Refining an antibody Fv against NusG

The target was the bacterial transcription antitermination protein NusG: MARQINTGERNWYAIHTYAGYEDNVARNLKQRIQSLAKEDKIFNVIVPKEKKIKIRGGKRETIEEKIYPGYVLVEMIVTDDSWYVVRNTPSVTGFIGAGTIPTPLSKEEVDSLMKRMGWSV

The starting antibody paired these heavy and light variable domains: VH: EVQLVESGGGLVKPGGSLKLSCAASGFTFSSYSMSWVRQTPEKRLEWVAMIQHNGSQKYYPDSVKGRFTISRDNAKNTLYLQMSSLRSEDTAMYYCARRDFLGIFEYWGQGTLVTVSS VL: DIQMTQSPASQSASLGESVTITCLASQTIYTALAWYQQKPGKSPQLLIYAASRLGDGVPSRFSGSGSGTKFSFKISSLQAEDFVSYYCQQNLNTLTTFGGGTKLEIK

Predicted structure:
């Protein structure tokens, strides 16, 4: 199936990983972007987390919980090359989308996620 | 607030046709993939159609492929389901649902009932 | 197609008890599983996404777990409003499928 959605547009996309490998995938993909010189097409890689406060043994602790276990978000322009770099990162099982074509997150989805992570609005 | 309102259901004979509509409001309709999901009299939930945000790709399970056509008019914030060659097993409550980036349905309409009977 | 086998089809329980509902996928779906509640006469409402994460406003007595092919949904300390129907959904690919449902009835 041809990967023919390259519009030159910079969007956020979701990739699926094996559960528990999200941080490893993000780290490995960041290194692959650098070593393969793809910083002009792949701009950010995040594992969405939110801060929560737990009381344990009478102590207050701040923890970070993954919002979407098994998912990593990537800001990129999708081309055959950039797609290949992301898809072939170890423990990536695929892009979230319809068929083989990645579907970008909407602006509203991106804004809501950034707010939930405590990033500036 | 996100709202989805289905219409166009009714009674139709086997072999007949019917077109459902879903009016969307409270969100940027053109940014979201949309689906139709039906619930049979036996209470089974069945996904029956999905269309990408820009209308470029449409997907169906084998049970309705060739008989149902999903479409959208992003200028009118409206989703459609054209049903033809209807069978008794197509009798169901038809829900319009917004598909998020994970492929799940947080927002559903109230449904519109389609009855296929002689 | 990925078949989802949900069990039990019905379950009786008393107020304050806990129940567990299971969905089995015919192949690995990793963590791509959601759980829905459906009250009579209403459309389904999302409770759990990504196998284990609560949707907004969902009470903490609801929980989900699992990955791969076996998934569990648990309601702790059952309340009167919980005696309704529940469905799982695999959302791995565009050919999404639902479990057969579980009707929870008060003893």
């Amino acid at each position: 199936m041809a990967r023919q959605i390259n519009t030159g547009e910079r969007n956020w996309y979701a990739i699926h990983t094996y559960a528990g490998y999200e941080d490893n995938v993000a780290r490995n993909l960041k290194q692959r972007i650098q070593s393969l010189a793809k910083e002009d097409k792949i701009f950010n890689v995040i594992v969405p987390k939110e801060k929560k406060i737990k009381i344990r043994g009478g102590k207050r602790e701040t923890i970070e919980e993954k919002i979407y276990p098994g998912y990593v978000l990537v800001e990129m322009i999708v081309t055959d090359d950039s797609w290949y770099v992301v898809r072939n990162t170890p423990s990536v099982t695929g892009f979230i989308g319809a068929g083989t074509i990645p579907t970008p997150l909407s602006k509203e989805e991106v804004d809501s996620l950034m707010k939930r992570m405590g990033w500036s609005v | 607030e996100v709202q989805l309102v289905e219409s166009g259901g009714g009674l139709v004979k086997p072999g007949g046709s019917l077109k459902l509509s879903c009016a969307a409001s409270g969100f940027t309709f053109s940014s979201y993939s949309m689906s139709w999901v039906r619930q049979t009299p036996e209470k089974r939930l069945e996904w029956v159609a999905m269309i990408q945000h820009n209308g470029s790709q449409k997907y169906y399970p084998d049970s309705v492929k060739g008989r149902f056509t999903i479409s959208r008019d992003n200028a009118k914030n409206t989703l459609y389901l054209q049903m033809s060659s209807l069978r008794s097993e197509d009798t169901a409550m038809y829900y319009c649902a917004r598909r998020d980036f994970l492929g799940i349905f947080e927002y559903w309409g109230q449904g519109t009932l389609v009855t296929v009977s002689s | 197609d990925i078949q989802m086998t949900q069990s039990p089809a019905s379950q009786s329980a008393s107020l304050g008890e806990s129940v567990t509902i299971t969905c089995l996928a015919s192949q690995t779906i990793y963590t791509a599983l959601a759980w829905y509640q459906q009250k009579p006469g209403k459309s389904p409402q999302l409770l759990i996404y990504a196998a284990s994460r609560l949707g907004d406003g969902v009470p903490s007595r609801f929980s989900g777990s699992g990955s791969g092919t076996k998934f569990s949904f648990k309601i702790s300390s059952l309340q009167a409003e919980d005696f309704v129907s529940y469905y799982c959904q695999q959302n791995l690919n565009t050919l999404t499928t639902f479990g057969g449902g579980t009707k929870l009835e008060i003893k």

Residues are numbered sequentially along each chain; antibody residues are marked heavy or light. The heavy chain met NusG around Ala98, the stretch from Thr103 to Glu109, and a hydrophobic patch including Ala14, Tyr68 and Tyr71. The light chain lay near Tyr18 and along Lys66 to Pro69. All structures and binding outcomes here were computed, not measured. Each design was built on and compared with the baseline, the best sequence up to that point.

The first design carried light Arg53Asn in CDR-L2, where arginine hydrogen-bonded to the backbone of NusG Lys66 and rested against Pro69. Per the model, the replacement probably lowered affinity sharply. Asparagine still touched Pro69 but lost the hydrogen bond, and light Thr31 lost its bond to the Pro69 backbone. The shorter side chain likely could not reach Lys66.

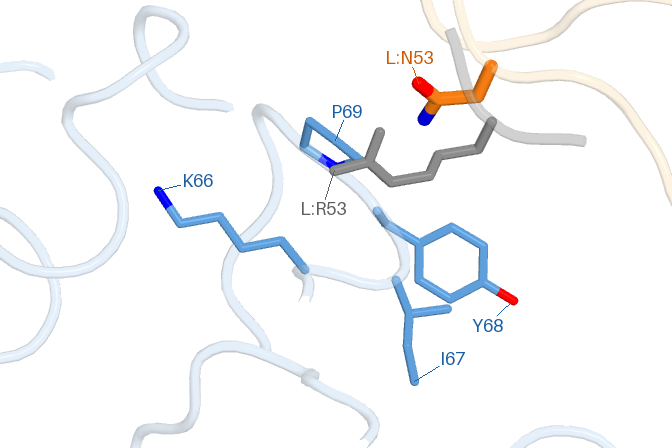
Light Arg53Asn beside NusG Lys66 to Pro69, with the old side chain gray, the new one orange and target residues blue. The close-ups each come from a single predicted structure, whose polar contacts are dashed; a bond that most other predictions lack is treated as absent in the text.

Heavy Leu102Trp changed a CDR-H3 leucine that lay against NusG Tyr68 and Tyr71. As a result, much of the predicted affinity was lost. The model could not place the complex reliably, so the new contacts were unknown. The indole may have been too bulky for this spot.

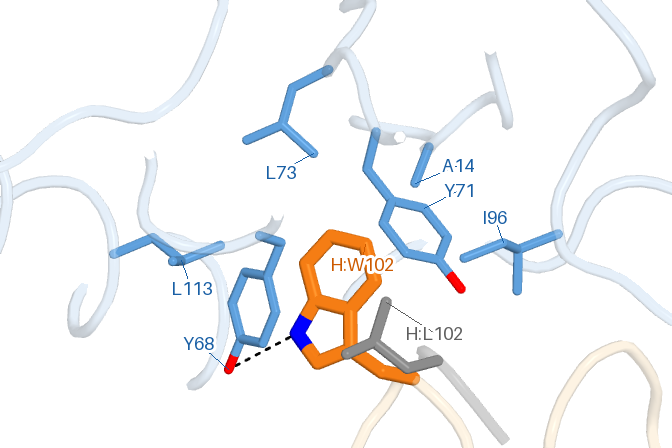
Heavy Leu102Trp with NusG Tyr68, Tyr71, Leu73 and Ile96.

The next design combined heavy Arg99Tyr and Leu102Ile. The arginine had no consistent target contact, while the leucine touched the two NusG tyrosines. In this variant, predicted binding was about as strong as in the baseline, which was retained. Heavy Tyr99 also made no lasting contact, and isoleucine kept both tyrosines, probably because it matches leucine in size and hydrophobicity. Gains around NusG Ser106 and Glu108 may have offset hydrogen bonds lost at Thr103, Glu109 and Pro69.

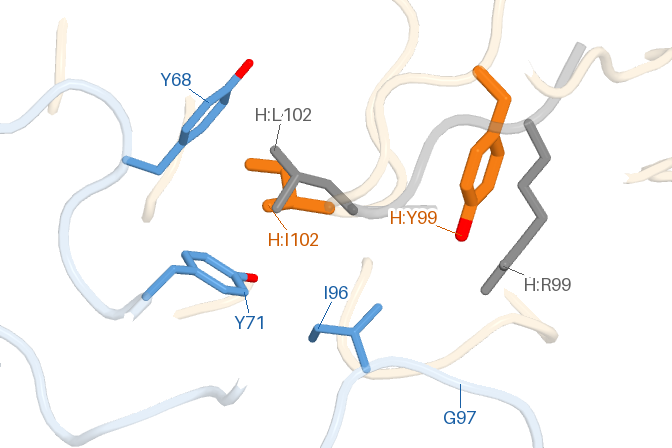
Heavy Arg99Tyr and Leu102Ile with NusG Tyr68, Tyr71, Ile96 and Gly97.

Heavy Phe101Leu altered a CDR-H3 residue that nestled among NusG Ala14, Tyr68, Leu105 and Glu109, with its backbone hydrogen-bonded to Glu109. The model indicated that this probably weakened binding greatly. No dependable binding geometry emerged. Leucine is hydrophobic too, but it likely could not fill the space taken by a broad, flat ring.

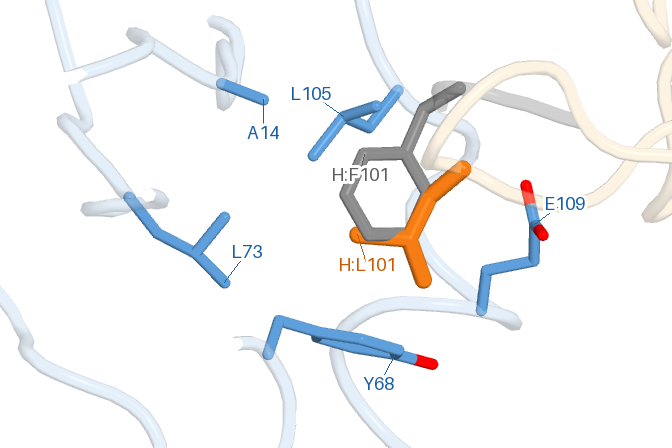
Heavy Phe101Leu with NusG Ala14, Tyr68, Leu73, Leu105 and Glu109.

Heavy Leu102Tyr and light Arg53Tyr together changed the leucine against NusG Tyr68 and Tyr71 and the arginine bonded to the Lys66 backbone. With these replacements, predicted affinity fell steeply. The arrangement of the complex became uncertain. Crowding at heavy 102 or loss of the flexible, charged donor at light 53 could each have been responsible.

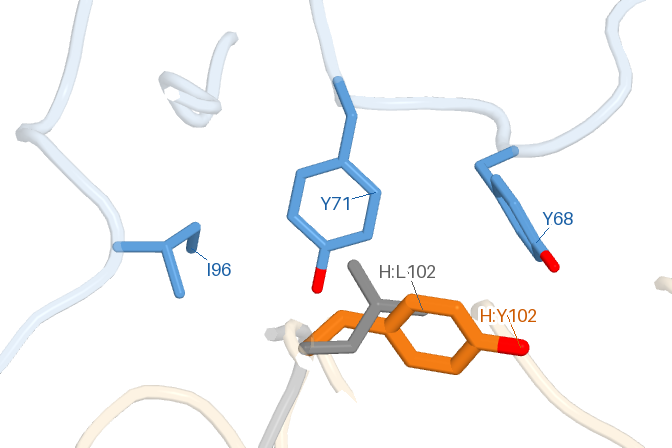
Heavy Leu102Tyr with NusG Tyr68, Tyr71 and Ile96.

Heavy Ser31Gln lengthened a CDR-H1 residue that touched NusG Ser106. In this variant, modelled binding was stronger than in the baseline, and it became the new baseline. Glutamine hydrogen-bonded to the backbone of NusG Lys107 and Glu108, at the start of a helix. A helix's first turn has unpaired backbone groups, which the longer side chain was probably better able to reach.

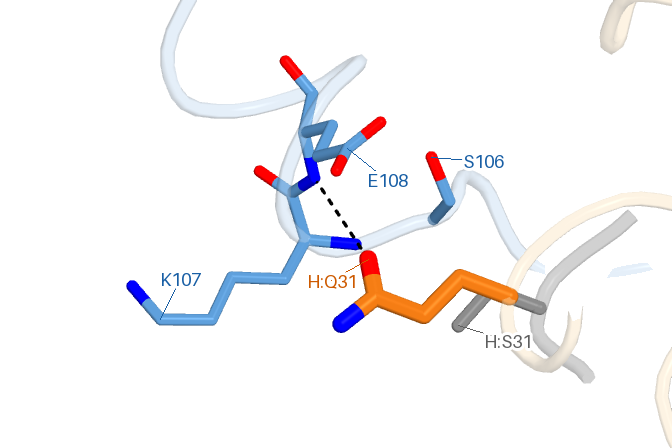
Heavy Ser31Gln with NusG Ser106, Lys107 and Glu108.

Heavy Ser33Thr and Tyr59Leu came next. The serine grazed NusG Thr103, and the CDR-H2 tyrosine lay against Ala98. Per the model, the pair probably lowered affinity. Both new residues kept those contacts and heavy Met50 also reached Ala98, but light Thr31 lost a hydrogen bond to NusG His16 and light Ala50 left Pro69. The antibody may have shifted, though neither replacement could be singled out.

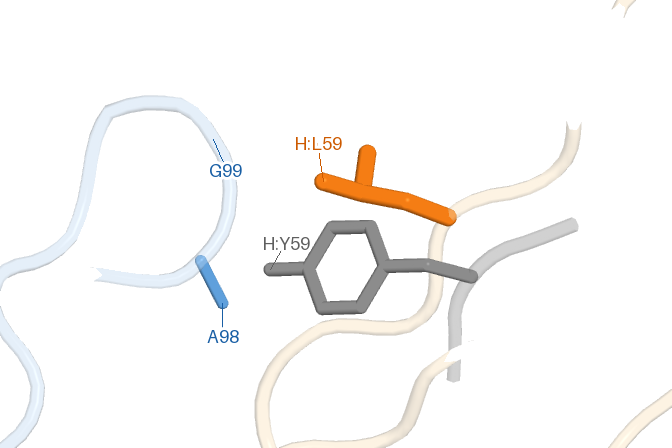
Heavy Tyr59Leu with NusG Ala98 and Gly99.

Heavy Gln52Tyr changed a CDR-H2 glutamine that only brushed NusG Thr103 in the baseline. As a result, predicted affinity was gained, and the replacement was carried forward. Tyrosine lay against NusG Ala98 and Ile101 and hydrogen-bonded to their backbone. It probably suited this loop by offering both a ring for the nonpolar side chains and a hydroxyl for the exposed main chain.

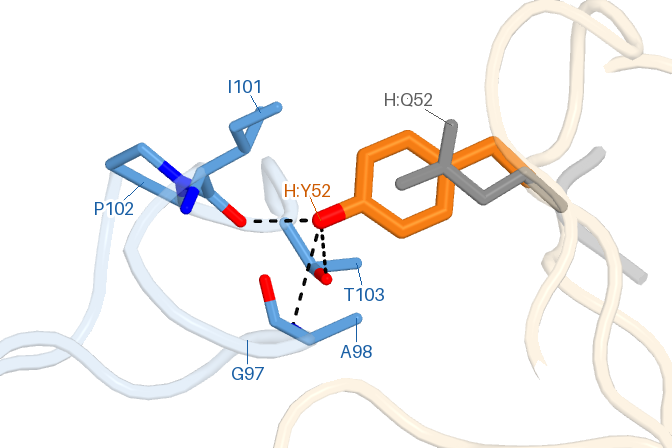
Heavy Gln52Tyr with the NusG loop spanning Gly97 to Thr103.

Another design joined the reversion heavy Gln31Ser with light Arg53Lys. The glutamine bonded to the NusG Lys107 backbone, while the arginine touched Glu65 and Pro69 and bonded to the Lys66 backbone. In this variant, computed binding was weaker than in the baseline. Serine bonded to Ser106 through its own backbone but lost Lys107. Lysine kept the Lys66 and Pro69 contacts and formed a salt bridge with Glu65, though near the like charge of NusG Lys52. Giving up the previously favorable glutamine was a plausible cause, but lysine's share was unresolved.

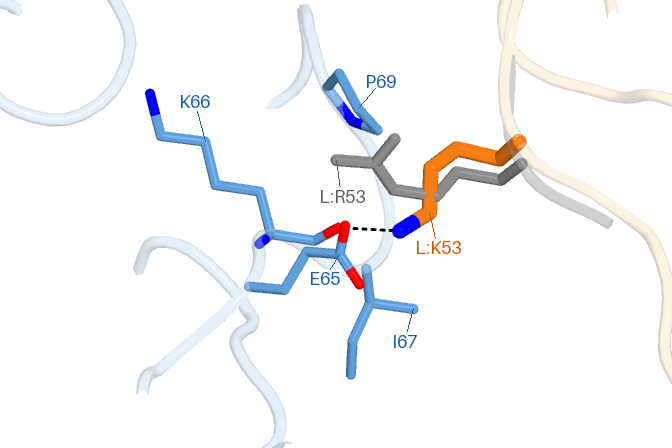
Light Arg53Lys with NusG Glu65, Lys66, Ile67 and Pro69.

Heavy Phe101Asn put a small amide in place of the ring that sat among NusG Ala14, Tyr68, Leu105 and Glu109. According to the model, it probably reduced affinity severely. The prediction settled on no trustworthy complex. As with leucine, the site was likely underfilled, and a polar group would also be costly to bury there.

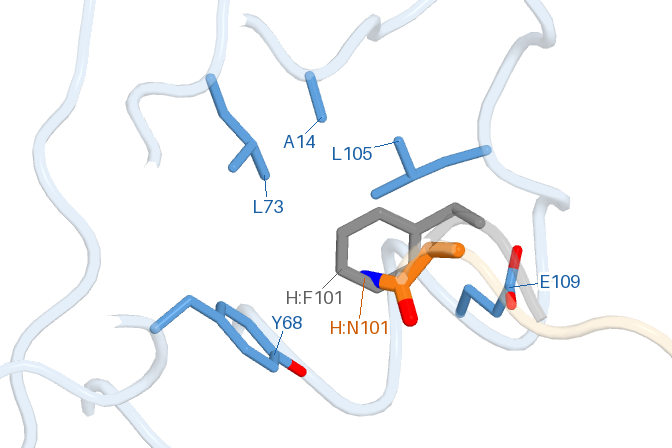
Heavy Phe101Asn, laid onto the earlier design's pose, with NusG Ala14, Tyr68, Leu73, Leu105 and Glu109.

Light Ala32Gly removed a CDR-L1 methyl group that lightly touched NusG His16 and Tyr71. Predicted affinity was neither clearly gained nor lost, and the baseline stayed. Glycine remained marginally in touch with Tyr71 alone, suggesting that the methyl had contributed little.

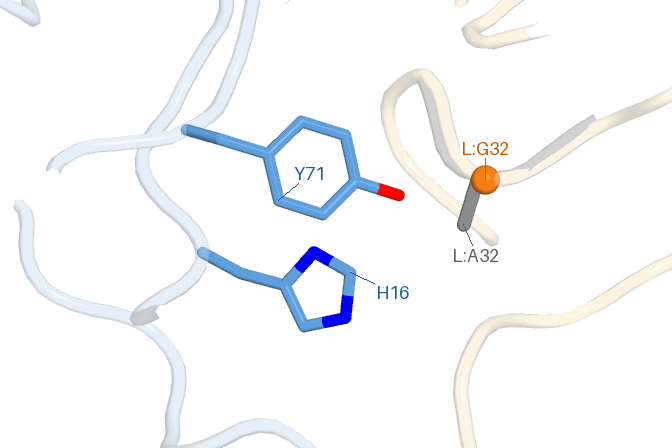
Light Ala32Gly with NusG His16 and Tyr71.

Heavy Gln31Ser was then paired with light Tyr30Ile. The glutamine bonded to the NusG Lys107 backbone, and the CDR-L1 tyrosine covered His16, Tyr18 and Thr93. In this variant, binding was predicted to be weaker than in the baseline. Isoleucine kept the tyrosine's partners, whereas serine merely touched Ser106. The missing hydrogen bond again offered an explanation, although a cost from losing the ring could not be excluded.

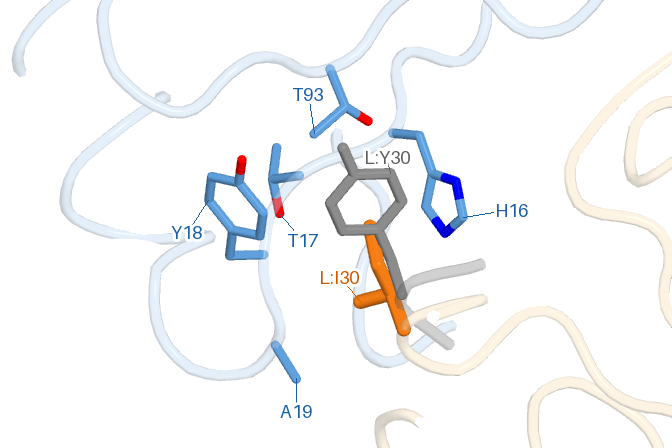
Light Tyr30Ile with NusG His16, Tyr18 and Thr93.

Heavy Asp100Tyr changed a CDR-H3 aspartate that had only glancing contact with NusG Glu109. Per the model, it probably lowered affinity drastically. The complex could not be positioned with confidence, and so slight an original contact did not explain why. Perhaps the aspartate helped shape the loop presenting heavy Phe101, or the ring did not fit.

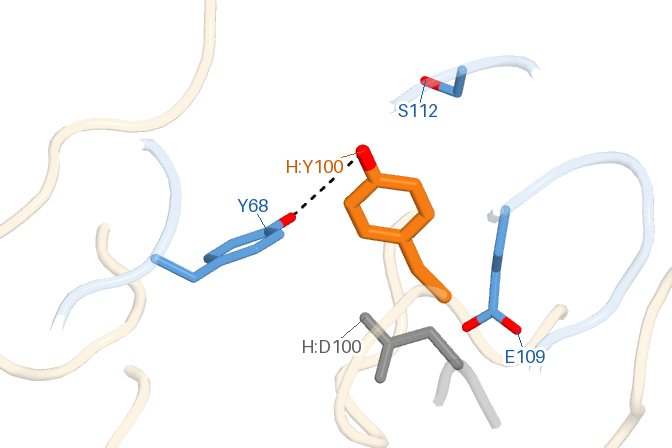
Heavy Asp100Tyr with NusG Tyr68, Glu109 and Ser112.

Heavy Leu102Ile and light Arg53Lys were combined, changing the leucine against NusG Tyr68 and Tyr71 and the arginine along Glu65, Lys66 and Pro69. As a result, predicted affinity rose, and this design became the baseline. Isoleucine kept both tyrosines. Lysine retained the Lys66 bond and Pro69 contact and again formed the Glu65 salt bridge near NusG Lys52. Heavy Gln31 engaged Ser106 and Glu108 more fully, while heavy Thr28 lost a backbone bond to Glu108 and heavy Tyr32 left Ser106. The salt bridge may have helped, but neither replacement was tested alone.

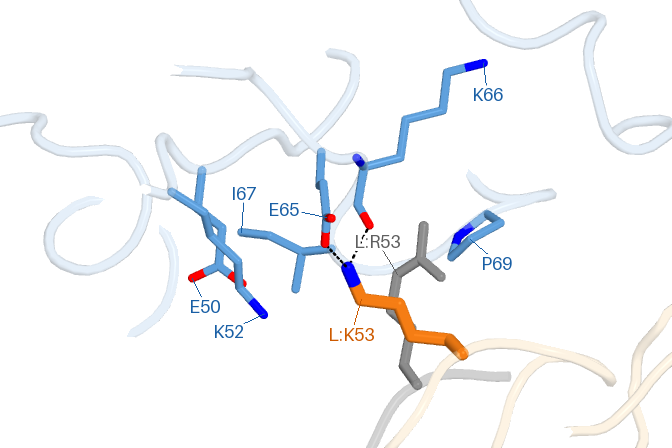
Light Arg53Lys with NusG Lys52, Glu65, Lys66 and Pro69.

Light Thr31Met changed a CDR-L1 threonine that skimmed NusG Ala19, Pro69 and Gly70. In this variant, modelled binding was weaker than in the baseline, so it was dropped. Methionine settled against Ala19 but no longer touched Pro69 or Gly70. A short polar residue may have fitted this edge better, though the contacts gave no clear explanation.

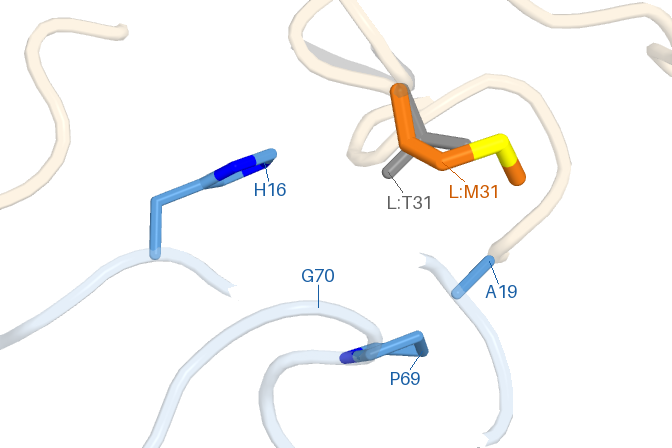
Light Thr31Met with NusG His16, Ala19, Pro69 and Gly70.

The best design carried heavy Ser31Gln, Gln52Tyr and Leu102Ile with light Arg53Lys. It had a confidently modelled interface and was predicted to bind far better than the starting antibody.

Its sequence was: VH: EVQLVESGGGLVKPGGSLKLSCAASGFTFSQYSMSWVRQTPEKRLEWVAMIYHNGSQKYYPDSVKGRFTISRDNAKNTLYLQMSSLRSEDTAMYYCARRDFIGIFEYWGQGTLVTVSS VL: DIQMTQSPASQSASLGESVTITCLASQTIYTALAWYQQKPGKSPQLLIYAASKLGDGVPSRFSGSGSGTKFSFKISSLQAEDFVSYYCQQNLNTLTTFGGGTKLEIK

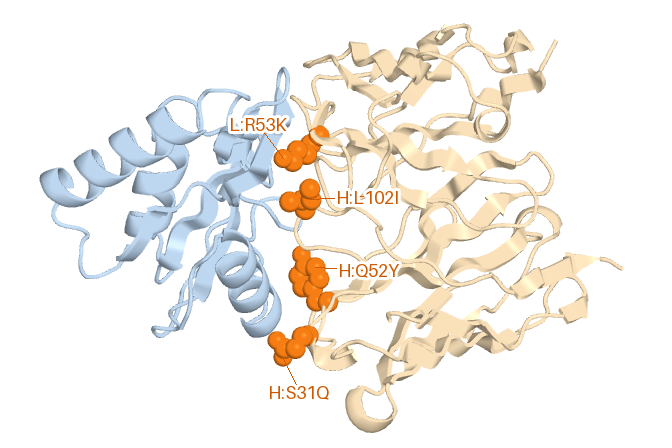
The whole final complex, with NusG pale blue, the antibody pale orange and side chains that differ from the start shown as orange spheres.

At the core of the interface, the predictions favored phenylalanine at heavy 101, against NusG Ala14, Tyr68, Leu73 and Leu105, and a medium-sized aliphatic residue at heavy 102, against Tyr68 and Tyr71. Around that core they favored side chains long enough to reach the target's backbone: glutamine at heavy 31 for the helix start, and a positive residue at light 53 for Lys66 and neighboring Glu65. They also favored tyrosine at heavy 52, which touched and hydrogen-bonded to NusG Thr103 in the final model. Light Tyr49 against NusG Ile67 and Tyr68, and a salt bridge from light Asp56 to NusG Arg116, added contacts that were never varied.

The predictions argued against smaller residues at heavy 101, tryptophan at heavy 102, tyrosine at heavy 100, asparagine at light 53 and methionine at light 31. Keeping the tyrosines at heavy 59 and light 30 was the cautious choice, since each was changed only alongside another replacement.